# Nanobody substitutions against a Roadblock/LAMTOR2 domain

The target was a bacterial Roadblock/LAMTOR2 domain-containing protein.

Target sequence: MDSFSSGLSLLFEKMEMISQLFAEMSKNYNSIMIALFDAKGITIGEYYRPHLHLLEKMRIYQKYIDAQKKIIAENRTLLEFSDKFENGERYSGLVEVLKFGNLDFYLLFIIEEDEQNLGKTVEVLNKIESAKPQMENIILQLIQ

Starting nanobody, numbered sequentially along the chain: EVQLVESGGGLVQAGGSLRLSCVASGIDFPDQTMAWYRQPPGNERDWVATIRNDRTAVADSVKGRFTVSRDNAKNTLYLQMNSLEPEDTATYYCWDLSNKIWGQGTLVTVSS

Computed backbone of the complex, before any changes:
Amino acid sequence: MDSFSSGLSLLFEKMEMISQLFAEMSKNYNSIMIALFDAKGITIGEYYRPHLHLLEKMRIYQKYIDAQKKIIAENRTLLEFSDKFENGERYSGLVEVLKFGNLDFYLLFIIEEDEQNLGKTVEVLNKIESAKPQMENIILQLIQ
Amino acid sequence: EVQLVESGGGLVQAGGSLRLSCVASGIDFPDQTMAWYRQPPGNERDWVATIRNDRTAVADSVKGRFTVSRDNAKNTLYLQMNSLEPEDTATYYCWDLSNKIWGQGTLVTVSS
Repeated sequence: MDSFSSGLSLLFEKMEMISQLFAEMSKNYNSIMIALFDAKGITIGEYYRPHLHLLEKMRIYQKYIDAQKKIIAENRTLLEFSDKFENGERYSGLVEVLKFGNLDFYLLFIIEEDEQNLGKTVEVLNKIESAKPQMENIILQLIQ
Repeated sequence: EVQLVESGGGLVQAGGSLRLSCVASGIDFPDQTMAWYRQPPGNERDWVATIRNDRTAVADSVKGRFTVSRDNAKNTLYLQMNSLEPEDTATYYCWDLSNKIWGQGTLVTVSS
């Protein structure tokens, strides 16, 4: 049991804790996708709904990249977007900048776009605010 | 820098109507999400209505009575409140998602 193996085990444990938190959050919102990225685009934690296809994940990631660039260029803390999958399903996405320590992280949240989920967008942001201390605690253990 | 100012509150008899306004200053409205919340006396803030682009949603308790709209040319969010009931008495706040800010609130009192 060397320190390199112990370090990798801790990293995977903390990433799994973030992903489990996202899975719990998704139960309340019919989320299509929740992901946390660092500033360089490395995935820290993720959740996808069952049967989300690889091509749709790739399209969402491309929209995330565009949103991140616009956030940085315009000095924003949050950006929303909407689009459709090829089957016609509409979705809303949001990207929020989260600051843990001196580092920026980017939370991506994709939900089905309907009347009830439109009303839930503010609730989603409030739940994200409630979850920030837990995410921060996990992240700070990784960077110490 | 960015401020939201609500107006249009006041005293109204049950069955009456009011239109609340929320004027943004500091930036033009994006097509991003804005919302109305209300805080009844002694209670927490409750969601009332949301608008994003041209789509809207309202809480079940006000469905059919309240309508949210906006005029981007005037940087103004509206809440049309009809068929008011005494339980609608509250301070009404607008919320801007992009800047995560609240307005100062406007008091609505509905007398029986």

All complexes were modeled, and the binding outcomes drawn from them were predictions rather than measurements.

## CDR2 and CDR3

The first variant combined R55K and K100G. Binder Arg55, in CDR2, rested against target Glu113 near the like-charged Arg90. Binder Lys100, in CDR3, formed salt bridges with target Glu96 and Glu129, close to Lys132. The variant showed reduced predicted binding. It had no reliable pose, and the effects of the two substitutions could not be separated.

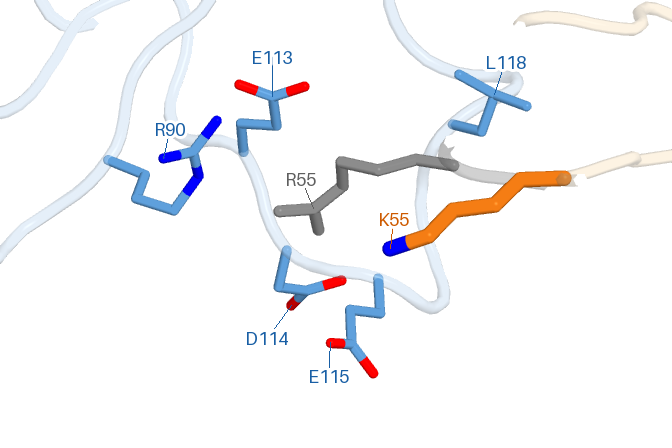
R55K near target Arg90 and Glu113, with the old side chain gray, the new one orange and target residues blue. These views use one predicted model apiece and draw its polar contacts as dashes; the discussion ignores those that don't recur across predictions.

Next, R55E reversed the charge beside target Arg90 and Glu113, while L97F enlarged a leucine touching target Leu78, Glu80 and Leu125. Under this pair, predicted affinity moved downward. The binder could not be placed with confidence, leaving the cause open.

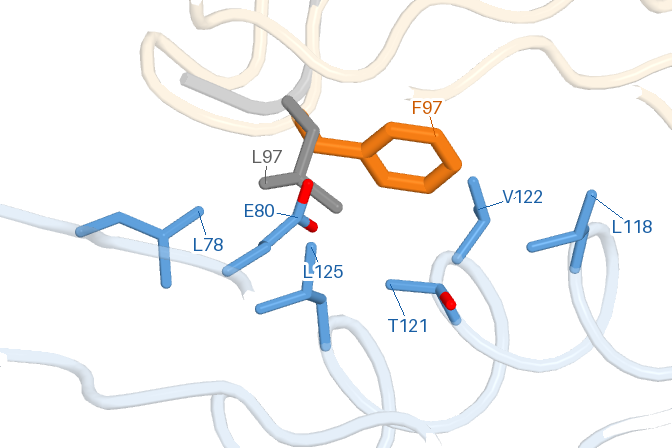
L97F among target Leu78, Glu80 and Leu125.

R55W alone put an aromatic ring in place of the arginine lying against target Glu113. The predicted verdict was an impaired binder. No dependable pose emerged, but a long, positive side chain plausibly suited that glutamate better than tryptophan did.

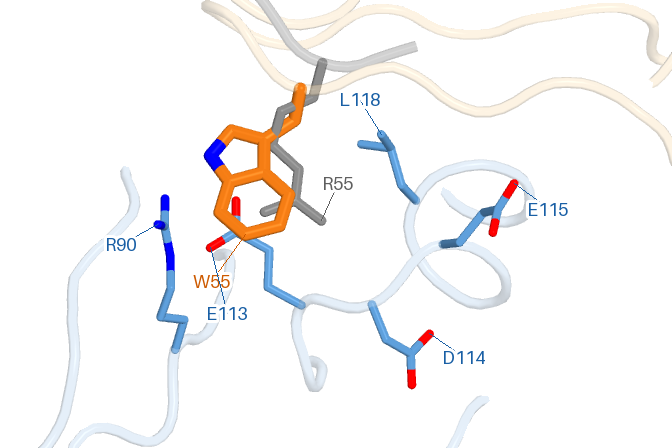
R55W near target Arg90, Glu113 and Leu118.

N53E changed a CDR2 asparagine that had no consistent target contact. This variant showed improved predicted binding and became the baseline. Binder Glu53 formed a hydrogen bond with target Ser82, probably helped by its longer reach. Binder Trp95 also gained contact with target Thr121, and binder Leu97 with target Leu94.

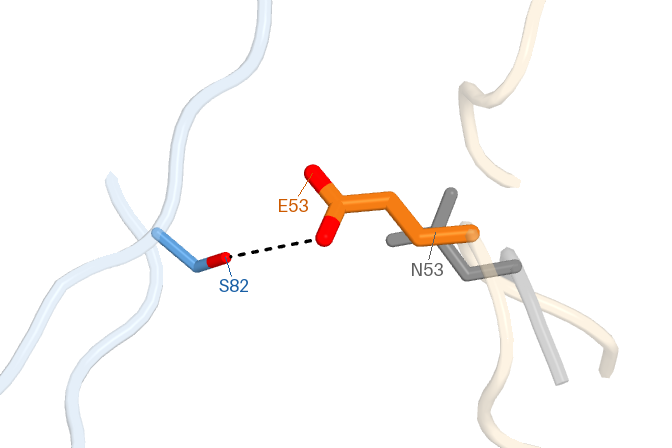
N53E beside target Ser82.

## Around the target's Glu80 and Glu96 strands

T33S and L97I came together. Binder Thr33, in CDR1, made backbone and side-chain hydrogen bonds to target Glu80, while binder Leu97 touched target Glu80, Leu94 and Leu125. Predicted affinity moved upward, and both substitutions were kept. Ser33 preserved the hydrogen bonds, and Ile97 traded target Leu94 for Leu78 and Thr121. Among other shifts, binder Asp31 gained a salt bridge to target Arg76. Repacking may have helped, though neither substitution could be credited alone.

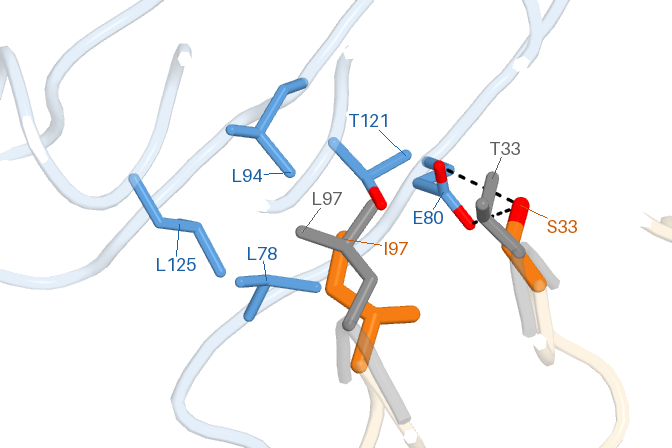
L97I and T33S with target Leu78, Glu80, Thr121 and Leu125.

K100R kept the charge of a lysine that paired with target Glu96, touched Leu125 and lay near Lys132. The computed verdict was a weaker binder. Arginine retained the salt bridge and the like-charged neighbor but lost Leu125, and binder Val58 lost its backbone hydrogen bond to target Gln116. Side-chain shape apparently mattered even with the charge preserved.

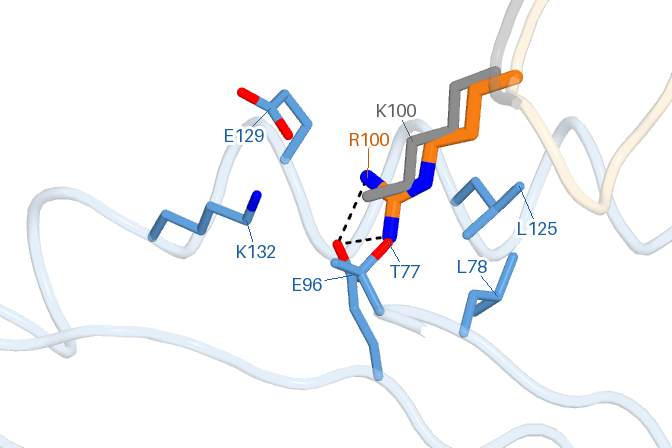
K100R near target Glu96, Leu125 and Lys132.

K100R was then paired with R52I. Binder Arg52 had formed salt bridges with target Glu80 and Glu113 and hydrogen bonds with Ser82 and Ser92. The variant showed greatly reduced predicted binding, with no trustworthy pose. Since K100R alone had cost less, removing Arg52's polar network probably added to the damage.

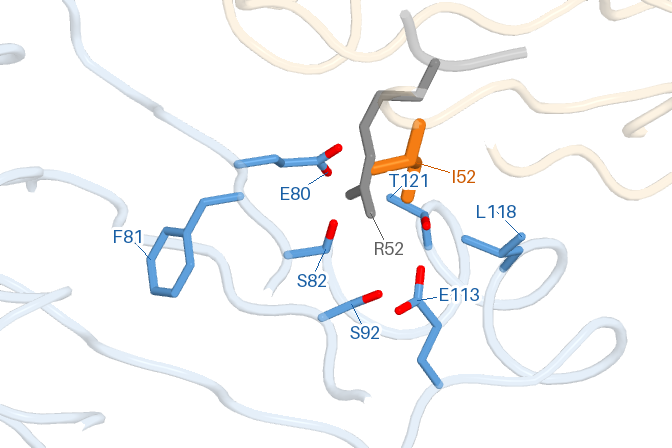
R52I among target Glu80, Ser82, Ser92 and Glu113.

S98N enlarged a CDR3 serine with no lasting target contact. Under this substitution, predicted affinity fell sharply. The modeled placement was uncertain, and the contacts offered no explanation.

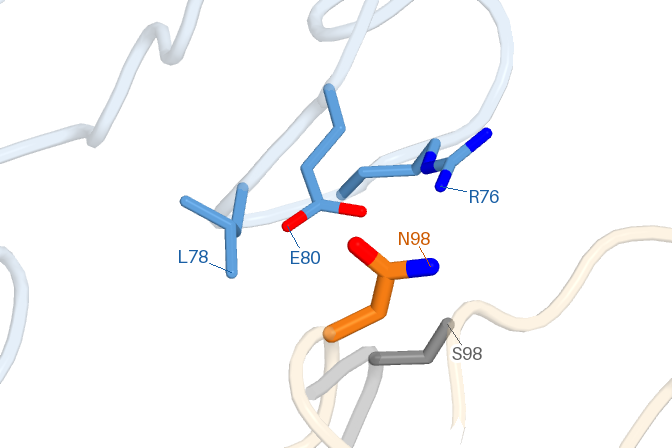
S98N near target Arg76, Leu78 and Glu80.

I97S put a small polar residue where isoleucine had nestled against target Leu78, Glu80, Thr121 and Leu125. The predicted verdict was an improved binder, which became the baseline. Ser97 only grazed the target, but binder Tyr37 gained contact with target Glu123, and binder Lys100 met target Leu78 and was no longer close to Lys132. Less bulk may have let these other residues settle more favorably.

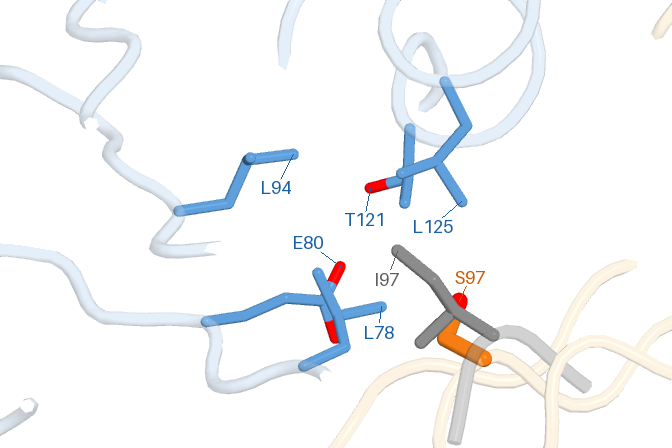
I97S among target Leu78, Glu80, Thr121 and Leu125.

R52Y and K100I each removed a positive charge. Binder Arg52 lay against target Glu80 and Phe81, hydrogen bonding to Ser82 and the Phe81 backbone. Binder Lys100 touched target Leu78 and Leu125 and paired with Glu96. The variant showed reduced predicted binding. Tyr52 contacted target Phe81, Ser82 and Leu118 without hydrogen bonds, and Ile100 kept only Leu78. Packing seemingly could not replace the lost polar interactions.

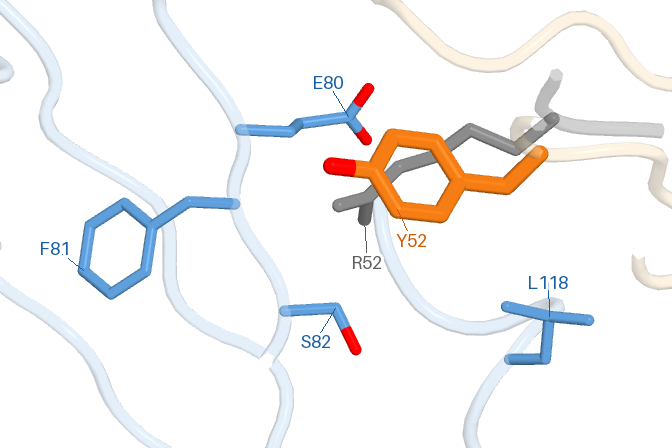
R52Y with target Glu80, Phe81, Ser82 and Leu118.

## CDR1 and its neighboring loops

F29D replaced a CDR1 phenylalanine lacking a steady target contact, and V58Y replaced a valine whose backbone bonded to target Gln116. Under the pair, predicted affinity moved upward, and both joined the baseline. Asp29 formed salt bridges with target Lys70 and Arg76, taking over from binder Asp31, while Tyr58 only brushed Gln116. Binder Ile27 also gained contact with Arg76. The charge match was a plausible contributor, although this variant did not isolate it.

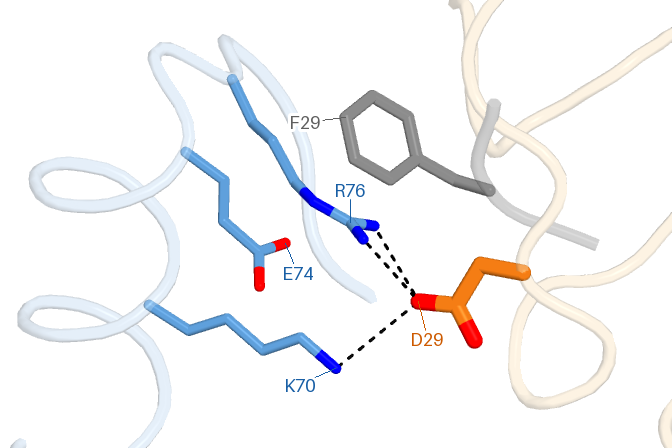
F29D near target Lys70, Glu74 and Arg76.

D29G removed the carboxylate facing target Lys70 and Arg76, while S33D changed the serine bonded to target Glu80. The predicted verdict was a severely impaired binder, with no reliable pose. Lost salt bridges, repulsion between the new aspartate and Glu80, or both could have been responsible.

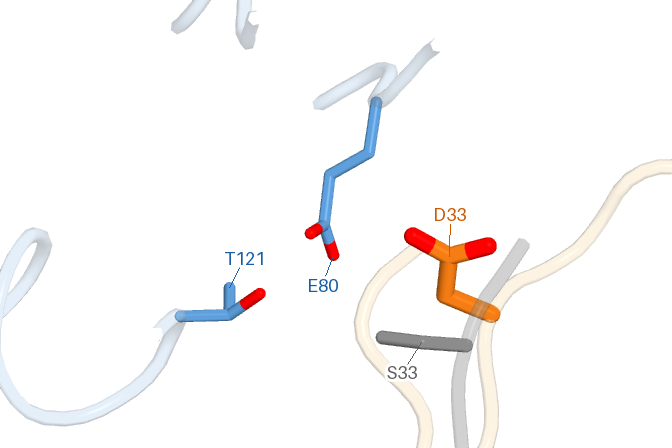
S33D with target Glu80 and Thr121.

Q32K and R55L followed. Binder Gln32 lay against target Leu79 and Glu80, bonding to the latter's backbone. Binder Arg55, still near target Arg90, now formed a salt bridge with Glu113 and touched Leu118. The variant showed much weaker predicted binding and could not be confidently positioned. Losing either polar contact might have contributed.

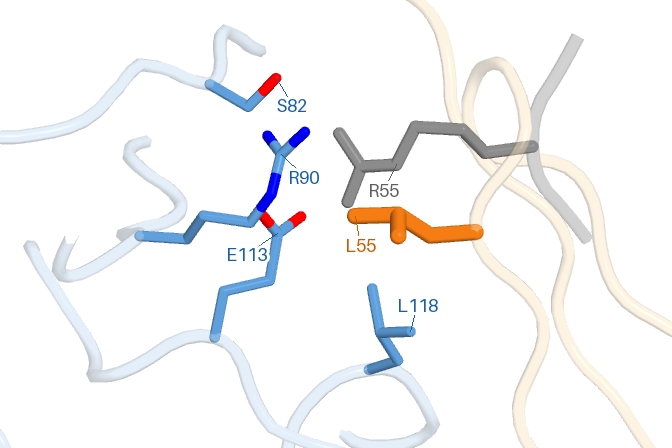
R55L near target Arg90, Glu113 and Leu118.

D31N altered an aspartate that only skimmed target Glu80, and S97Y enlarged a serine that by now hydrogen bonded to that glutamate. Predicted affinity moved downward. The pose shifted, with Tyr97 reaching target Leu125 and Asn126, while binder Ile27 and Asp29 stopped packing against target Arg76. The large ring may have displaced the binder, though D31N could not be excluded.

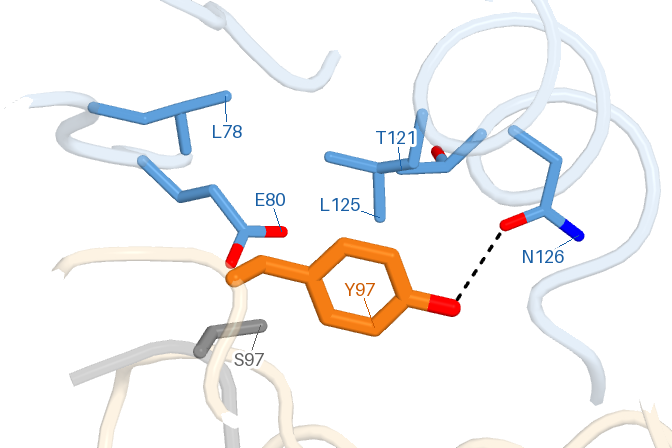
S97Y among target Glu80, Leu125 and Asn126.

S97N alone made a smaller addition to the same serine beside target Glu80. The computed verdict was a far weaker binder. Asn97 kept the hydrogen bond and added contact with target Leu125. However, binder Ile27 lost target Arg76, binder Tyr37 lost its hydrogen bond to target Glu123, and binder Lys100 again approached target Lys132. Even modest bulk here seemed to unsettle contacts elsewhere.

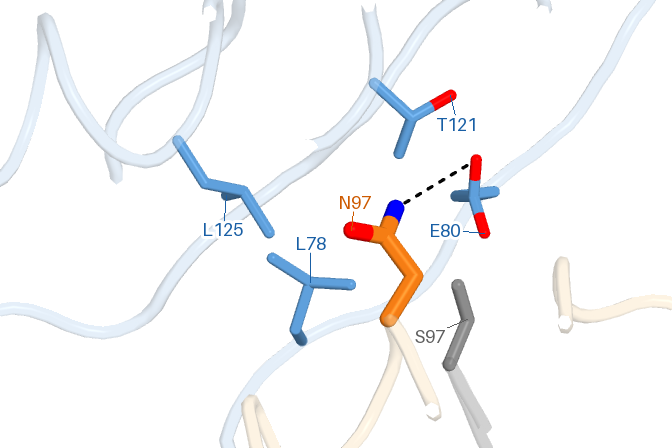
S97N with target Leu78, Glu80 and Leu125.

D29I put a hydrophobic side chain in place of the aspartate paired with target Lys70 and Arg76. This variant showed sharply reduced predicted binding. Ile29 found no stable partner, and binder Gln32 lost its packing against target Leu79 and Glu80. As a lone substitution, it supported the inference that Asp29's salt bridges helped anchor CDR1.

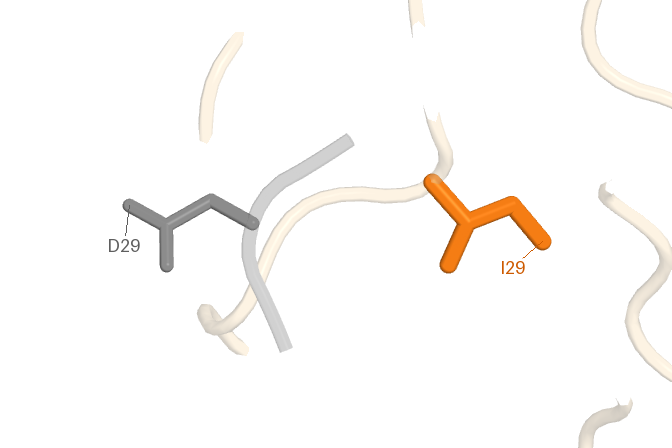
D29I, with the old binder laid onto the new pose.

Q32W enlarged the glutamine along target Leu79 and Glu80, while R55K shortened the arginine reaching target Glu113 and Leu118. Under these substitutions, predicted affinity dropped steeply. Without a credible pose, neither the added bulk nor the shorter reach could be singled out.

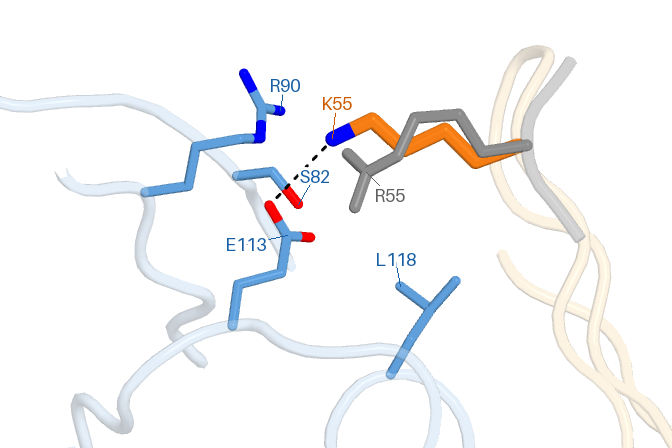
R55K near target Ser82, Arg90, Glu113 and Leu118.

Q32N and S33N changed adjacent binder residues that both hydrogen bonded to target Glu80. The predicted verdict was a greatly impaired binder. Asn33 still bonded to Glu80 but lost the backbone hydrogen bond, Asn32 made no steady contact, and binder Arg52 lost its bond to the Glu80 backbone. The fit along this strand probably depended on side-chain length as well as polarity.

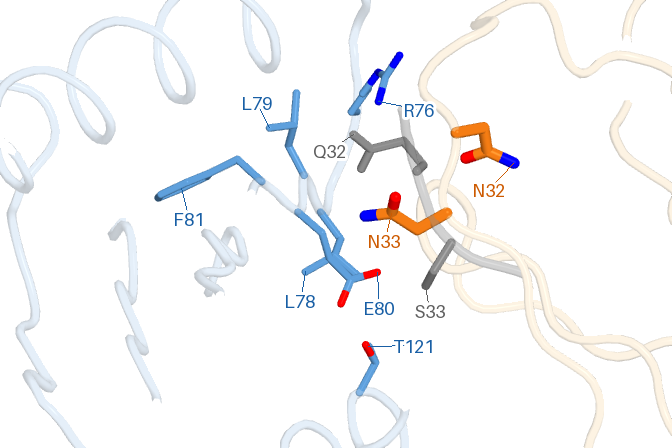
S33N and Q32N along target Leu78, Leu79, Glu80 and Phe81.

## The whole interface

The best design carried F29D, T33S, N53E, V58Y and L97S, the last reached by way of isoleucine. Its predicted binding was far better than the starting nanobody's, and its interface was modeled with confidence.

Final sequence: EVQLVESGGGLVQAGGSLRLSCVASGIDDPDQSMAWYRQPPGNERDWVATIREDRTAYADSVKGRFTVSRDNAKNTLYLQMNSLEPEDTATYYCWDSSNKIWGQGTLVTVSS

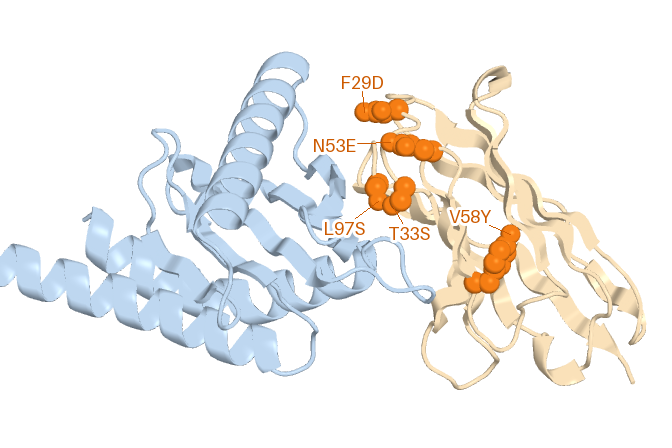
The final complex, with the target pale blue, the binder pale orange and side chains that differ from the start as orange spheres.

The predictions favored a binder that surrounded target Glu80 with hydrogen bonds from Gln32, Ser33, Arg52 and Ser97. Around that center they favored matched charges: binder Asp29 against target Lys70 and Arg76, binder Arg55 against target Glu113, and binder Lys100 against target Glu96. Glutamate at binder position 53 also helped, although its bond to target Ser82 did not persist, while Tyr58's contribution remained unresolved. The binder's aromatic Tyr37, Trp95 and Trp102 covered the target helix around Val122 but were never varied.

The predictions argued against enlarging binder Ser97 or Ser98, putting a hydrophobic residue at 29, or exchanging Lys100 even for arginine. Every variant that replaced binder Gln32, Arg52 or Arg55 also fared worse, though most carried a second substitution. Overall, they favored well-placed polar side chains and a small residue at 97 over extra bulk.